Mutating a nanobody against a helix-turn-helix protein from Eubacteriales

Target sequence: MTREEKAKKLAKLLEYERLKRGMTQQEFSELLGIPRSSVTSYLLGNTLPGAKKIKIISQKLNLDIPKLLIE

Starting nanobody sequence: QVQLVESGGGLVQPGGSLRLSCAASGFLSSFTSVGWYRQAPGKQRELVARFTRTGLAYYADSVKGRFTISGDNAKNTVYLQMNSLKPEDTAVYYCNAELVDLGGGGREYDYWGQGTQVTVSS

This is the structural model for those sequences.
């Protein structure tokens, strides 16, 4: 998978998790402890968070995000 | 500034249908997601349905199969079709839009409508 394909796949995963929790983008950024502008960029599929950020997101959501992205 | 105007609420009998509209006016048309929340008296606001720019449509379990979110790009309008209405659906329904103004330095904006009352009663 290309970096762009990973970013788009992560965006869909994060959007689903946010919406399942009934959260706005602002509330989701507060849950993750990540600035709103960064979260919005991830949700649009424009940027791929680095490994540290993916680990933080995985812990906050209680999901194995690297495994869910598959590659 | 973007303004969101809800319409289409009203009084309907159980089993009936309503279609809510959320028309966007103002300077922005670049929504990342648009959705509907509802709030009954004494209860917390809950997400009902949301459609994202990436193509995801999400529905709360309590409305799944009965409600459908859709859009009309030509009219800058998002709809919530509500079928098989129940007394439990009685609430004020709010449109919410999330957007990023890419021309304005990437600022994030959250907009809420003033709400439209839906009452389902015999």
């Amino acid at each position: 998978m290309t970096r762009e394909e990973k970013a788009k796949k992560l965006a869909k995963l994060l959007e689903y998790e946010r919406l399942k929790r009934g959260m706005t983008q602002q509330e989701f950024s507060e849950l993750l402890g990540i600035p709103r502008s960064s979260v919005t960029s991830y949700l649009l599929g424009n940027t791929l968070p680095g490994a540290k950020k993916i680990k933080i997101i995985s812990q906050k959501l209680n999901l194995d995000i690297p495994k869910l992205l598959i590659e | 500034q973007v303004q969101l105007v809800e319409s289409g609420g009203g009084l309907v009998q159980p089993g009936g249908s309503l279609r809510l509209s959320c028309a966007a006016s103002g300077f922005l048309s670049s929504f990342t997601s648009v959705g509907w929340y509802r709030q009954a008296p004494g209860k917390q606001r809950e997400l009902v349905a949301r459609f994202t720019r990436t193509g995801l449509a999400y529905y709360a379990d309590s409305v799944k199969g009965r409600f459908t979110i859709s859009g009309d790009n030509a009219k800058n309008t998002v709809y919530l079709q509500m079928n098989s209405l129940k007394p439990e659906d009685t609430a004020v329904y709010y449109c919410n839009a999330e957007l990023v103004d890419l021309g304005g330095g990437g600022r994030e904006y959250d907009y809420w409508g003033q709400g439209t009352q839906v009452t389902v009663s015999s």

Numbering runs sequentially along each chain, with no antibody scheme. The site covers a target helix carrying E15, R18 and L19, the loop from G22 to T24, and nearby Q25 and R36. The nanobody's CDR2 lies along that helix, while its acidic CDR3 residues E98 and D110 pair with target R18 and R36. All structures and binding effects here are model predictions, not experimental findings.

Mutations are always in the binder, and the residues they contact are the target's. Each mutant is built on and compared with the reference, meaning the best design so far.

The first mutation is T to S at position 52 in CDR2, where threonine rests against E15. By the model's reckoning, this mutant is a weaker binder than the reference. It cannot be placed reliably on the target, so any role for the missing methyl is a guess.

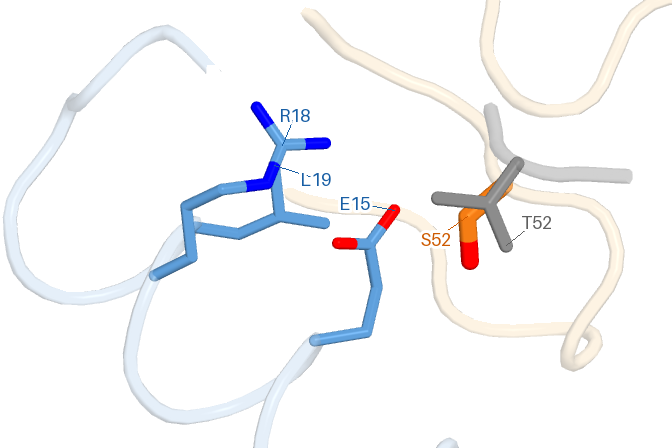
T to S at position 52 near target E15, R18 and L19, with the old side chain gray, the new one orange and target residues blue. These views use one predicted model apiece and draw its polar contacts as dashes; some don't hold up in repeat predictions, and the text doesn't count them.

Next is S to W at position 33 in CDR1, where serine only grazes R18 and Q25. Predicted affinity is compromised. No dependable binding mode emerges, perhaps because the indole is too bulky for the space.

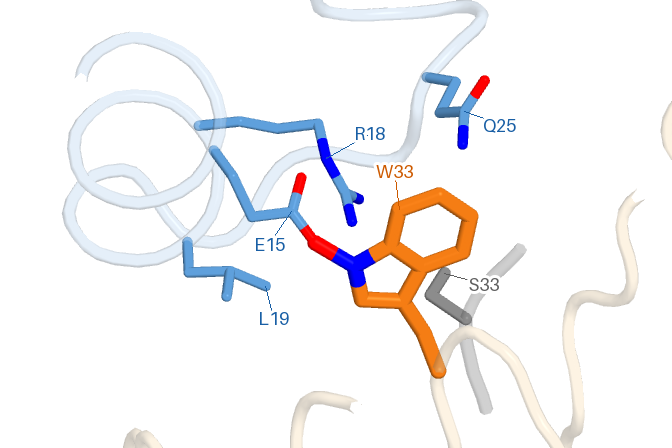
S to W at position 33, with target E15, R18, L19 and Q25.

E to L at position 108 replaces a CDR3 glutamate lying against R36 and S37. The binder is expected to lose affinity. Its placement becomes uncertain, and a plausible reason is that leucine suits this polar, positive patch less well than a carboxylate.

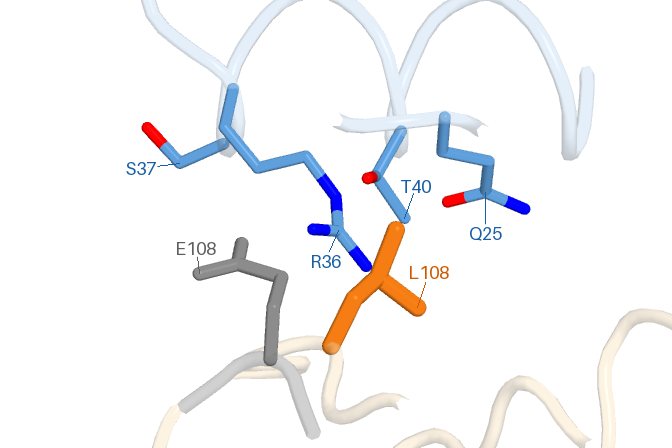
E to L at position 108, overlaid on the earlier pose, with target Q25, R36, S37 and T40.

One mutant combines T to S at position 32 with T to V at position 54. Binder T32 hydrogen bonds to Q25 and touches L44, while binder T54 just brushes L43. In the model, it performs on par with the reference. The serine keeps both contacts and the valine meets K12, E15 and L44, but CDR3 loses contact with T24, S37 and T40, which may offset any gain.

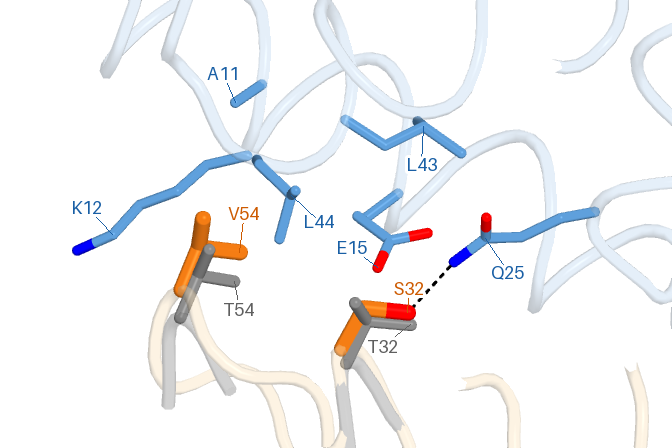
T to S at position 32 and T to V at position 54, with target K12, E15, Q25 and L44.

T to S at position 52 returns, now with D to R at position 110. The threonine sits against E15, and the aspartate forms a salt bridge with R36. The model rates this a far stronger binder, and it becomes the reference.

The nanobody shifts on the target. Binder R110 makes a salt bridge with E27 and a hydrogen bond to the G22 backbone, and binder S52 touches E15 and L19. Binder E108 now bonds to the Q25 backbone and the backbone of binder G106 to R36, while binder T32 leaves Q25 and L44. Since the serine alone was unfavorable, the charge reversal probably drives the gain, though it is never tested by itself.

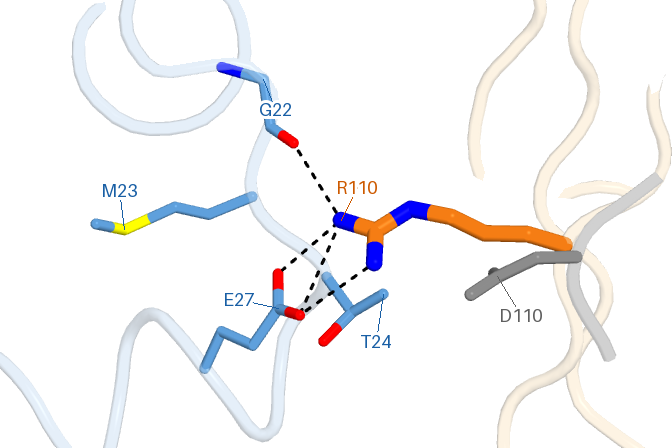
D to R at position 110, with the old binder overlaid on the new pose beside target G22, M23, T24 and E27.

Now S to K at position 33 is paired with E to K at position 108. The serine skims R18 and L19, while the glutamate lies along T24 and Q25, bonds to the Q25 and Q26 backbone and pairs with R36. Predicted affinity is badly compromised, with no reliable pose. Both lysines would land near target arginines, so either could be repelled.

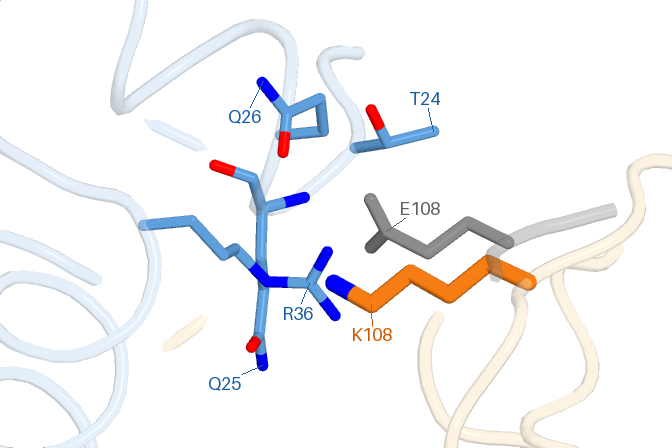
E to K at position 108, overlaid on the earlier pose, with target T24, Q25, Q26 and R36.

A to T at position 57 alters a CDR2 residue that hardly reaches Y16. The binder is predicted to lose affinity. Threonine stays just as peripheral, but neighboring binder L56 loses L19, suggesting that the branched side chain disturbs the loop.

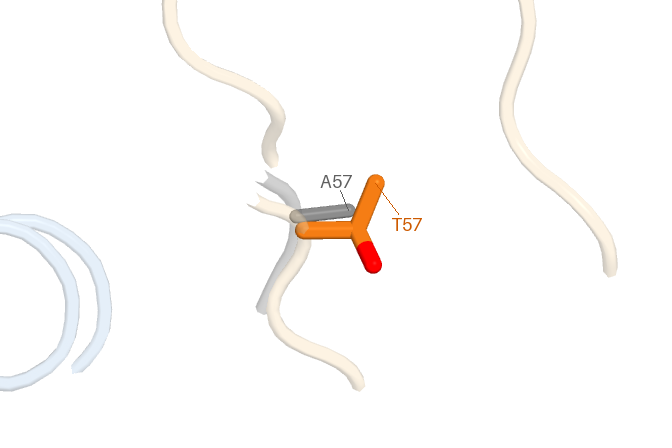
Close-up of A to T at position 57.

S to V at position 33 again replaces the serine at the fringe of R18 and L19. This mutant performs better in the model and becomes the reference. Valine settles against L19, binder R50 gains a hydrogen bond to the R18 backbone and binder S52 gains one to E15, although binder L56 slips off Y16 and L19. A compact hydrophobe seems to fit where tryptophan did not.

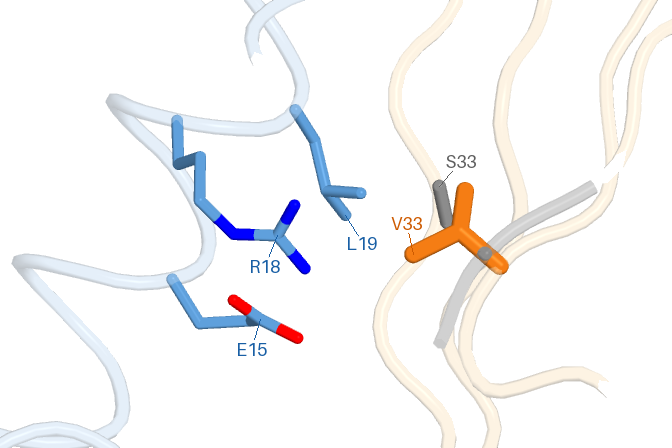
S to V at position 33, with target E15, R18 and L19.

V to D at position 100 changes a CDR3 residue in only glancing contact with Q25 and R36. The model finds it about as good a binder as the reference, which stays. Aspartate adds a salt bridge to R18 and touches Q25. Possibly the cost of desolvating it cancels the benefit, especially as binder E98 already pairs with R18.

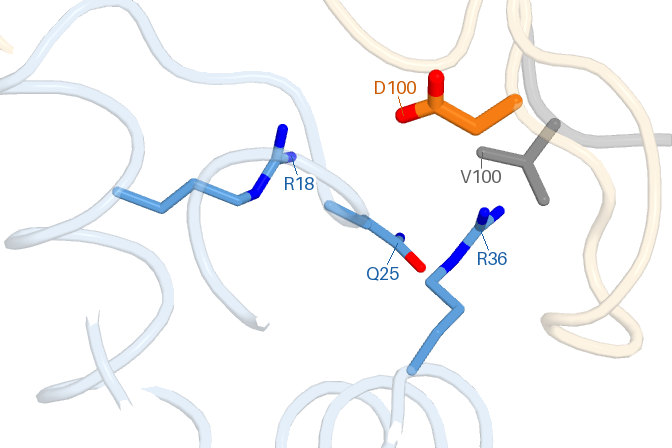
V to D at position 100, with target R18, Q25 and R36.

Y to F at position 58 removes the hydroxyl from a CDR2 ring resting on Y16, L19 and K20. Predicted affinity is conserved, and the tyrosine is kept. Phenylalanine makes the same contacts, so the hydroxyl appears dispensable.

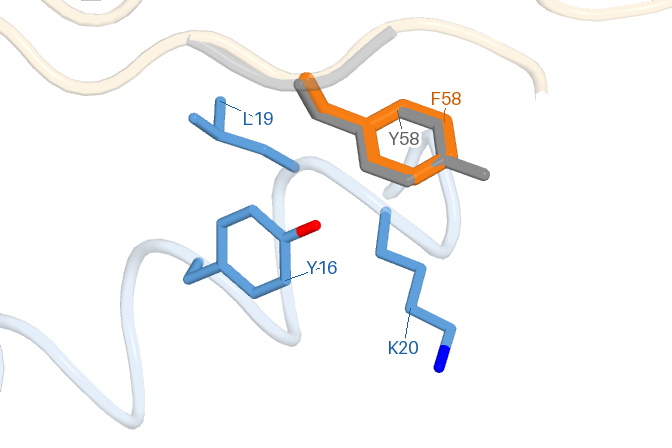
Y to F at position 58, with target Y16, L19 and K20.

R to Y at position 50 replaces a CDR2 arginine that hydrogen bonds to the backbone of R18, L19 and M23 and touches L19 and G22, despite the like charge of R18 nearby. A large loss in affinity is expected. Tyrosine retains only the L19 contact, the pose moves, and binder S52 loses its bond to E15. The arginine probably caps exposed carbonyls at the end of the helix, which a single hydroxyl cannot match.

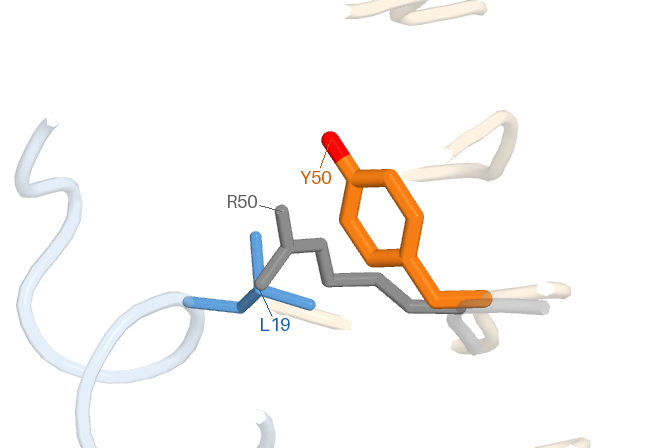
R to Y at position 50, with the old binder overlaid on the new pose beside target L19.

Y to Q at position 58 swaps the ring on Y16, L19 and K20 for an amide. The mutant performs far worse in the model and finds no trustworthy pose. Given that phenylalanine is tolerated, the likely loss is the broad nonpolar face.

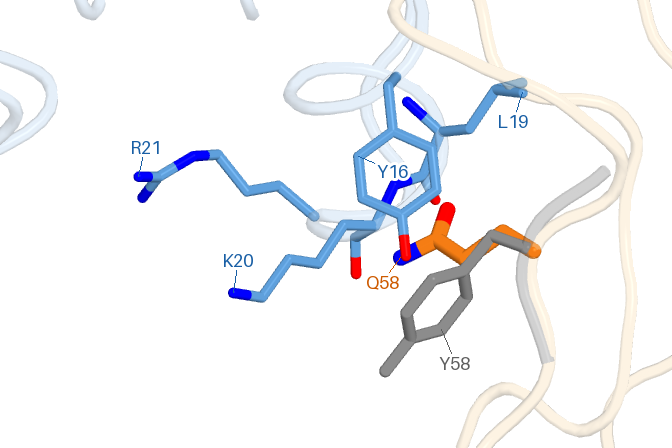
Y to Q at position 58, overlaid on the earlier pose, with target Y16, L19, K20 and R21.

L to T at position 99 concerns a CDR3 residue with no persistent target contact. By the model's reckoning it is a stronger binder, and it becomes the reference. Threonine makes no lasting contact either, so the interface does not explain the gain.

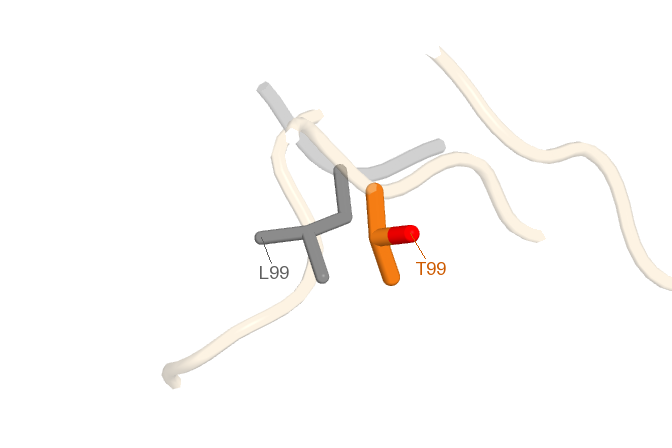
Close-up of L to T at position 99.

Y to D at position 58 comes with E to Q at position 108. The tyrosine covers Y16, L19 and K20, and the glutamate engages T24 through Q26 and R36. Predicted affinity drops sharply, and the model cannot settle on a pose. Losing the ring or losing the salt bridge could each be responsible.

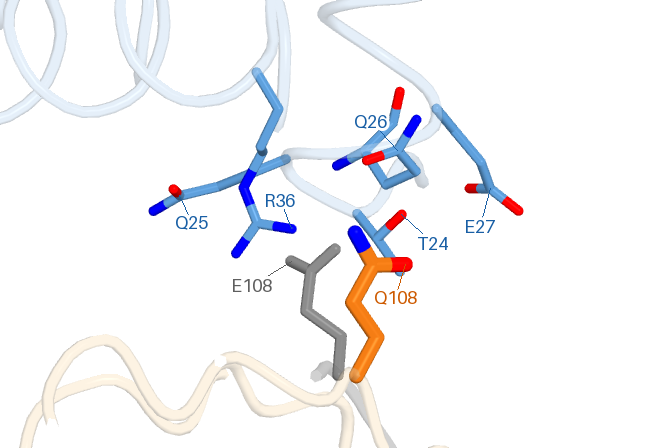
E to Q at position 108, overlaid on the earlier pose, with target T24 through E27 and R36.

G to N at position 106 adds a side chain where the CDR3 backbone hydrogen bonds to R36. The binder is expected to match the reference, so glycine stays. The bond survives, as makes sense for a main-chain interaction.

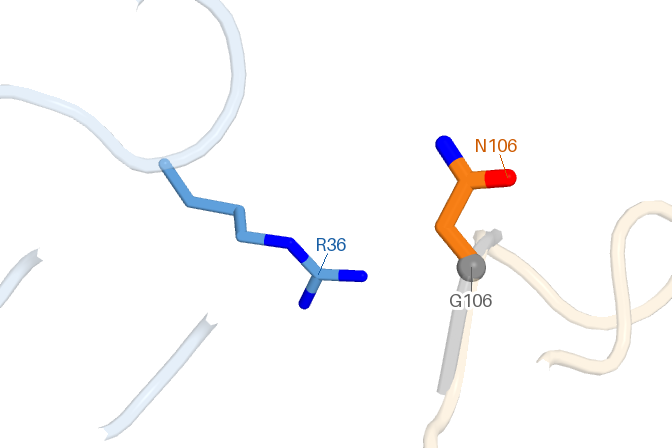
G to N at position 106, with target R36.

L to Q at position 56 replaces a CDR2 leucine lying against K12 and E15. Modelled binding is on par with the reference, which is retained. Glutamine touches the same residues, whose charged tips presumably tolerate a polar neighbor.

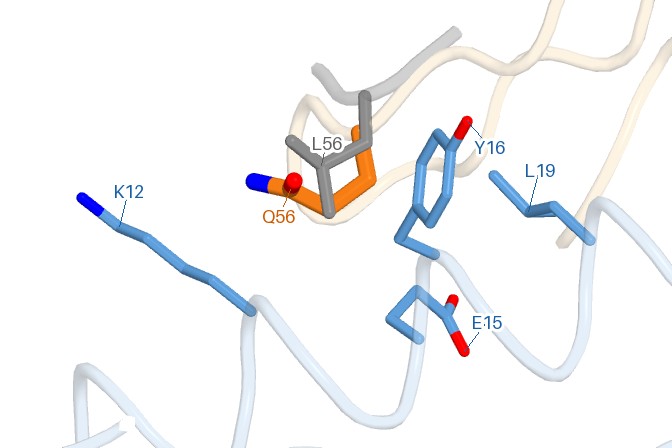
L to Q at position 56, with target K12, E15, Y16 and L19.

L to V at position 56 shortens that same leucine on K12 and E15. The model rates it a stronger binder, making it the reference. Valine keeps those contacts and adds Y16 and L19, suggesting that a short, branched side chain nestles closer to the helix.

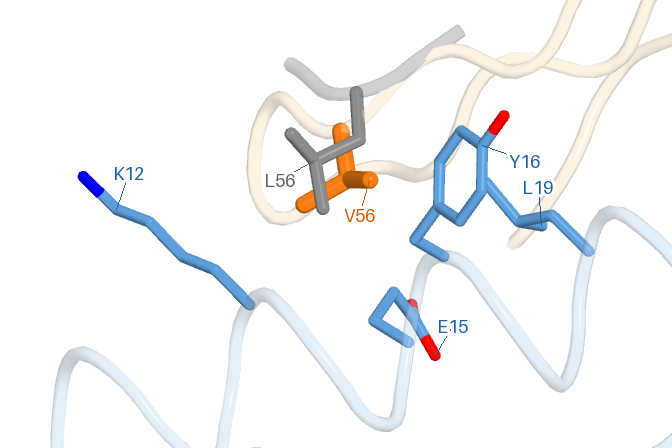
L to V at position 56, with target K12, E15, Y16 and L19.

That mutant is the best overall, with a confidently modelled interface and far better predicted binding than the starting nanobody. It carries V33, S52, V56, T99 and R110.

Final sequence: QVQLVESGGGLVQPGGSLRLSCAASGFLSSFTVVGWYRQAPGKQRELVARFSRTGVAYYADSVKGRFTISGDNAKNTVYLQMNSLKPEDTAVYYCNAETVDLGGGGREYRYWGQGTQVTVSS

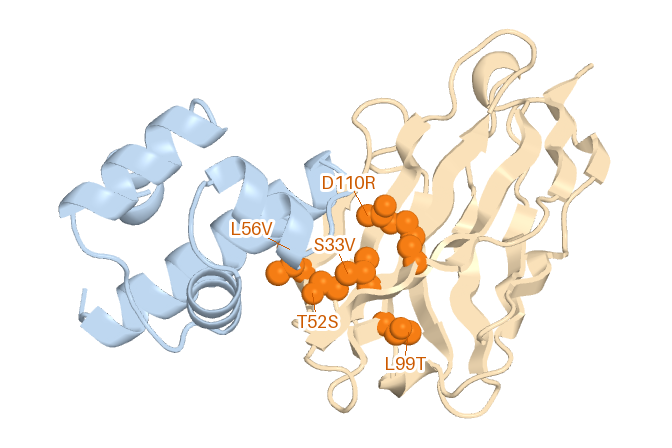
The final complex, with the target pale blue, the binder pale orange and side chains that differ from the start as orange spheres.

The predictions favor covering target L19 and its neighbor Y16 with compact hydrophobes at binder positions 33 and 56 and an aromatic ring at 58. They favor arginine at binder position 50 for the backbone at the helix end, and arginine at 110 for target E27, the latter tested together with the serine at 52 that bonds to target E15. In the model, binder glutamates 98 and 108 complement target R18 and R36. Threonine at 99 is preferred for unclear reasons, while 100 and 106 tolerate the substitutions tried.

On the same predictions, avoid a bulky residue at 33, threonine at 57, tyrosine at 50 and loss of the ring at 58. Keep the acid at 108 too, since every mutant lacking it fares worse, although only the leucine is tested alone.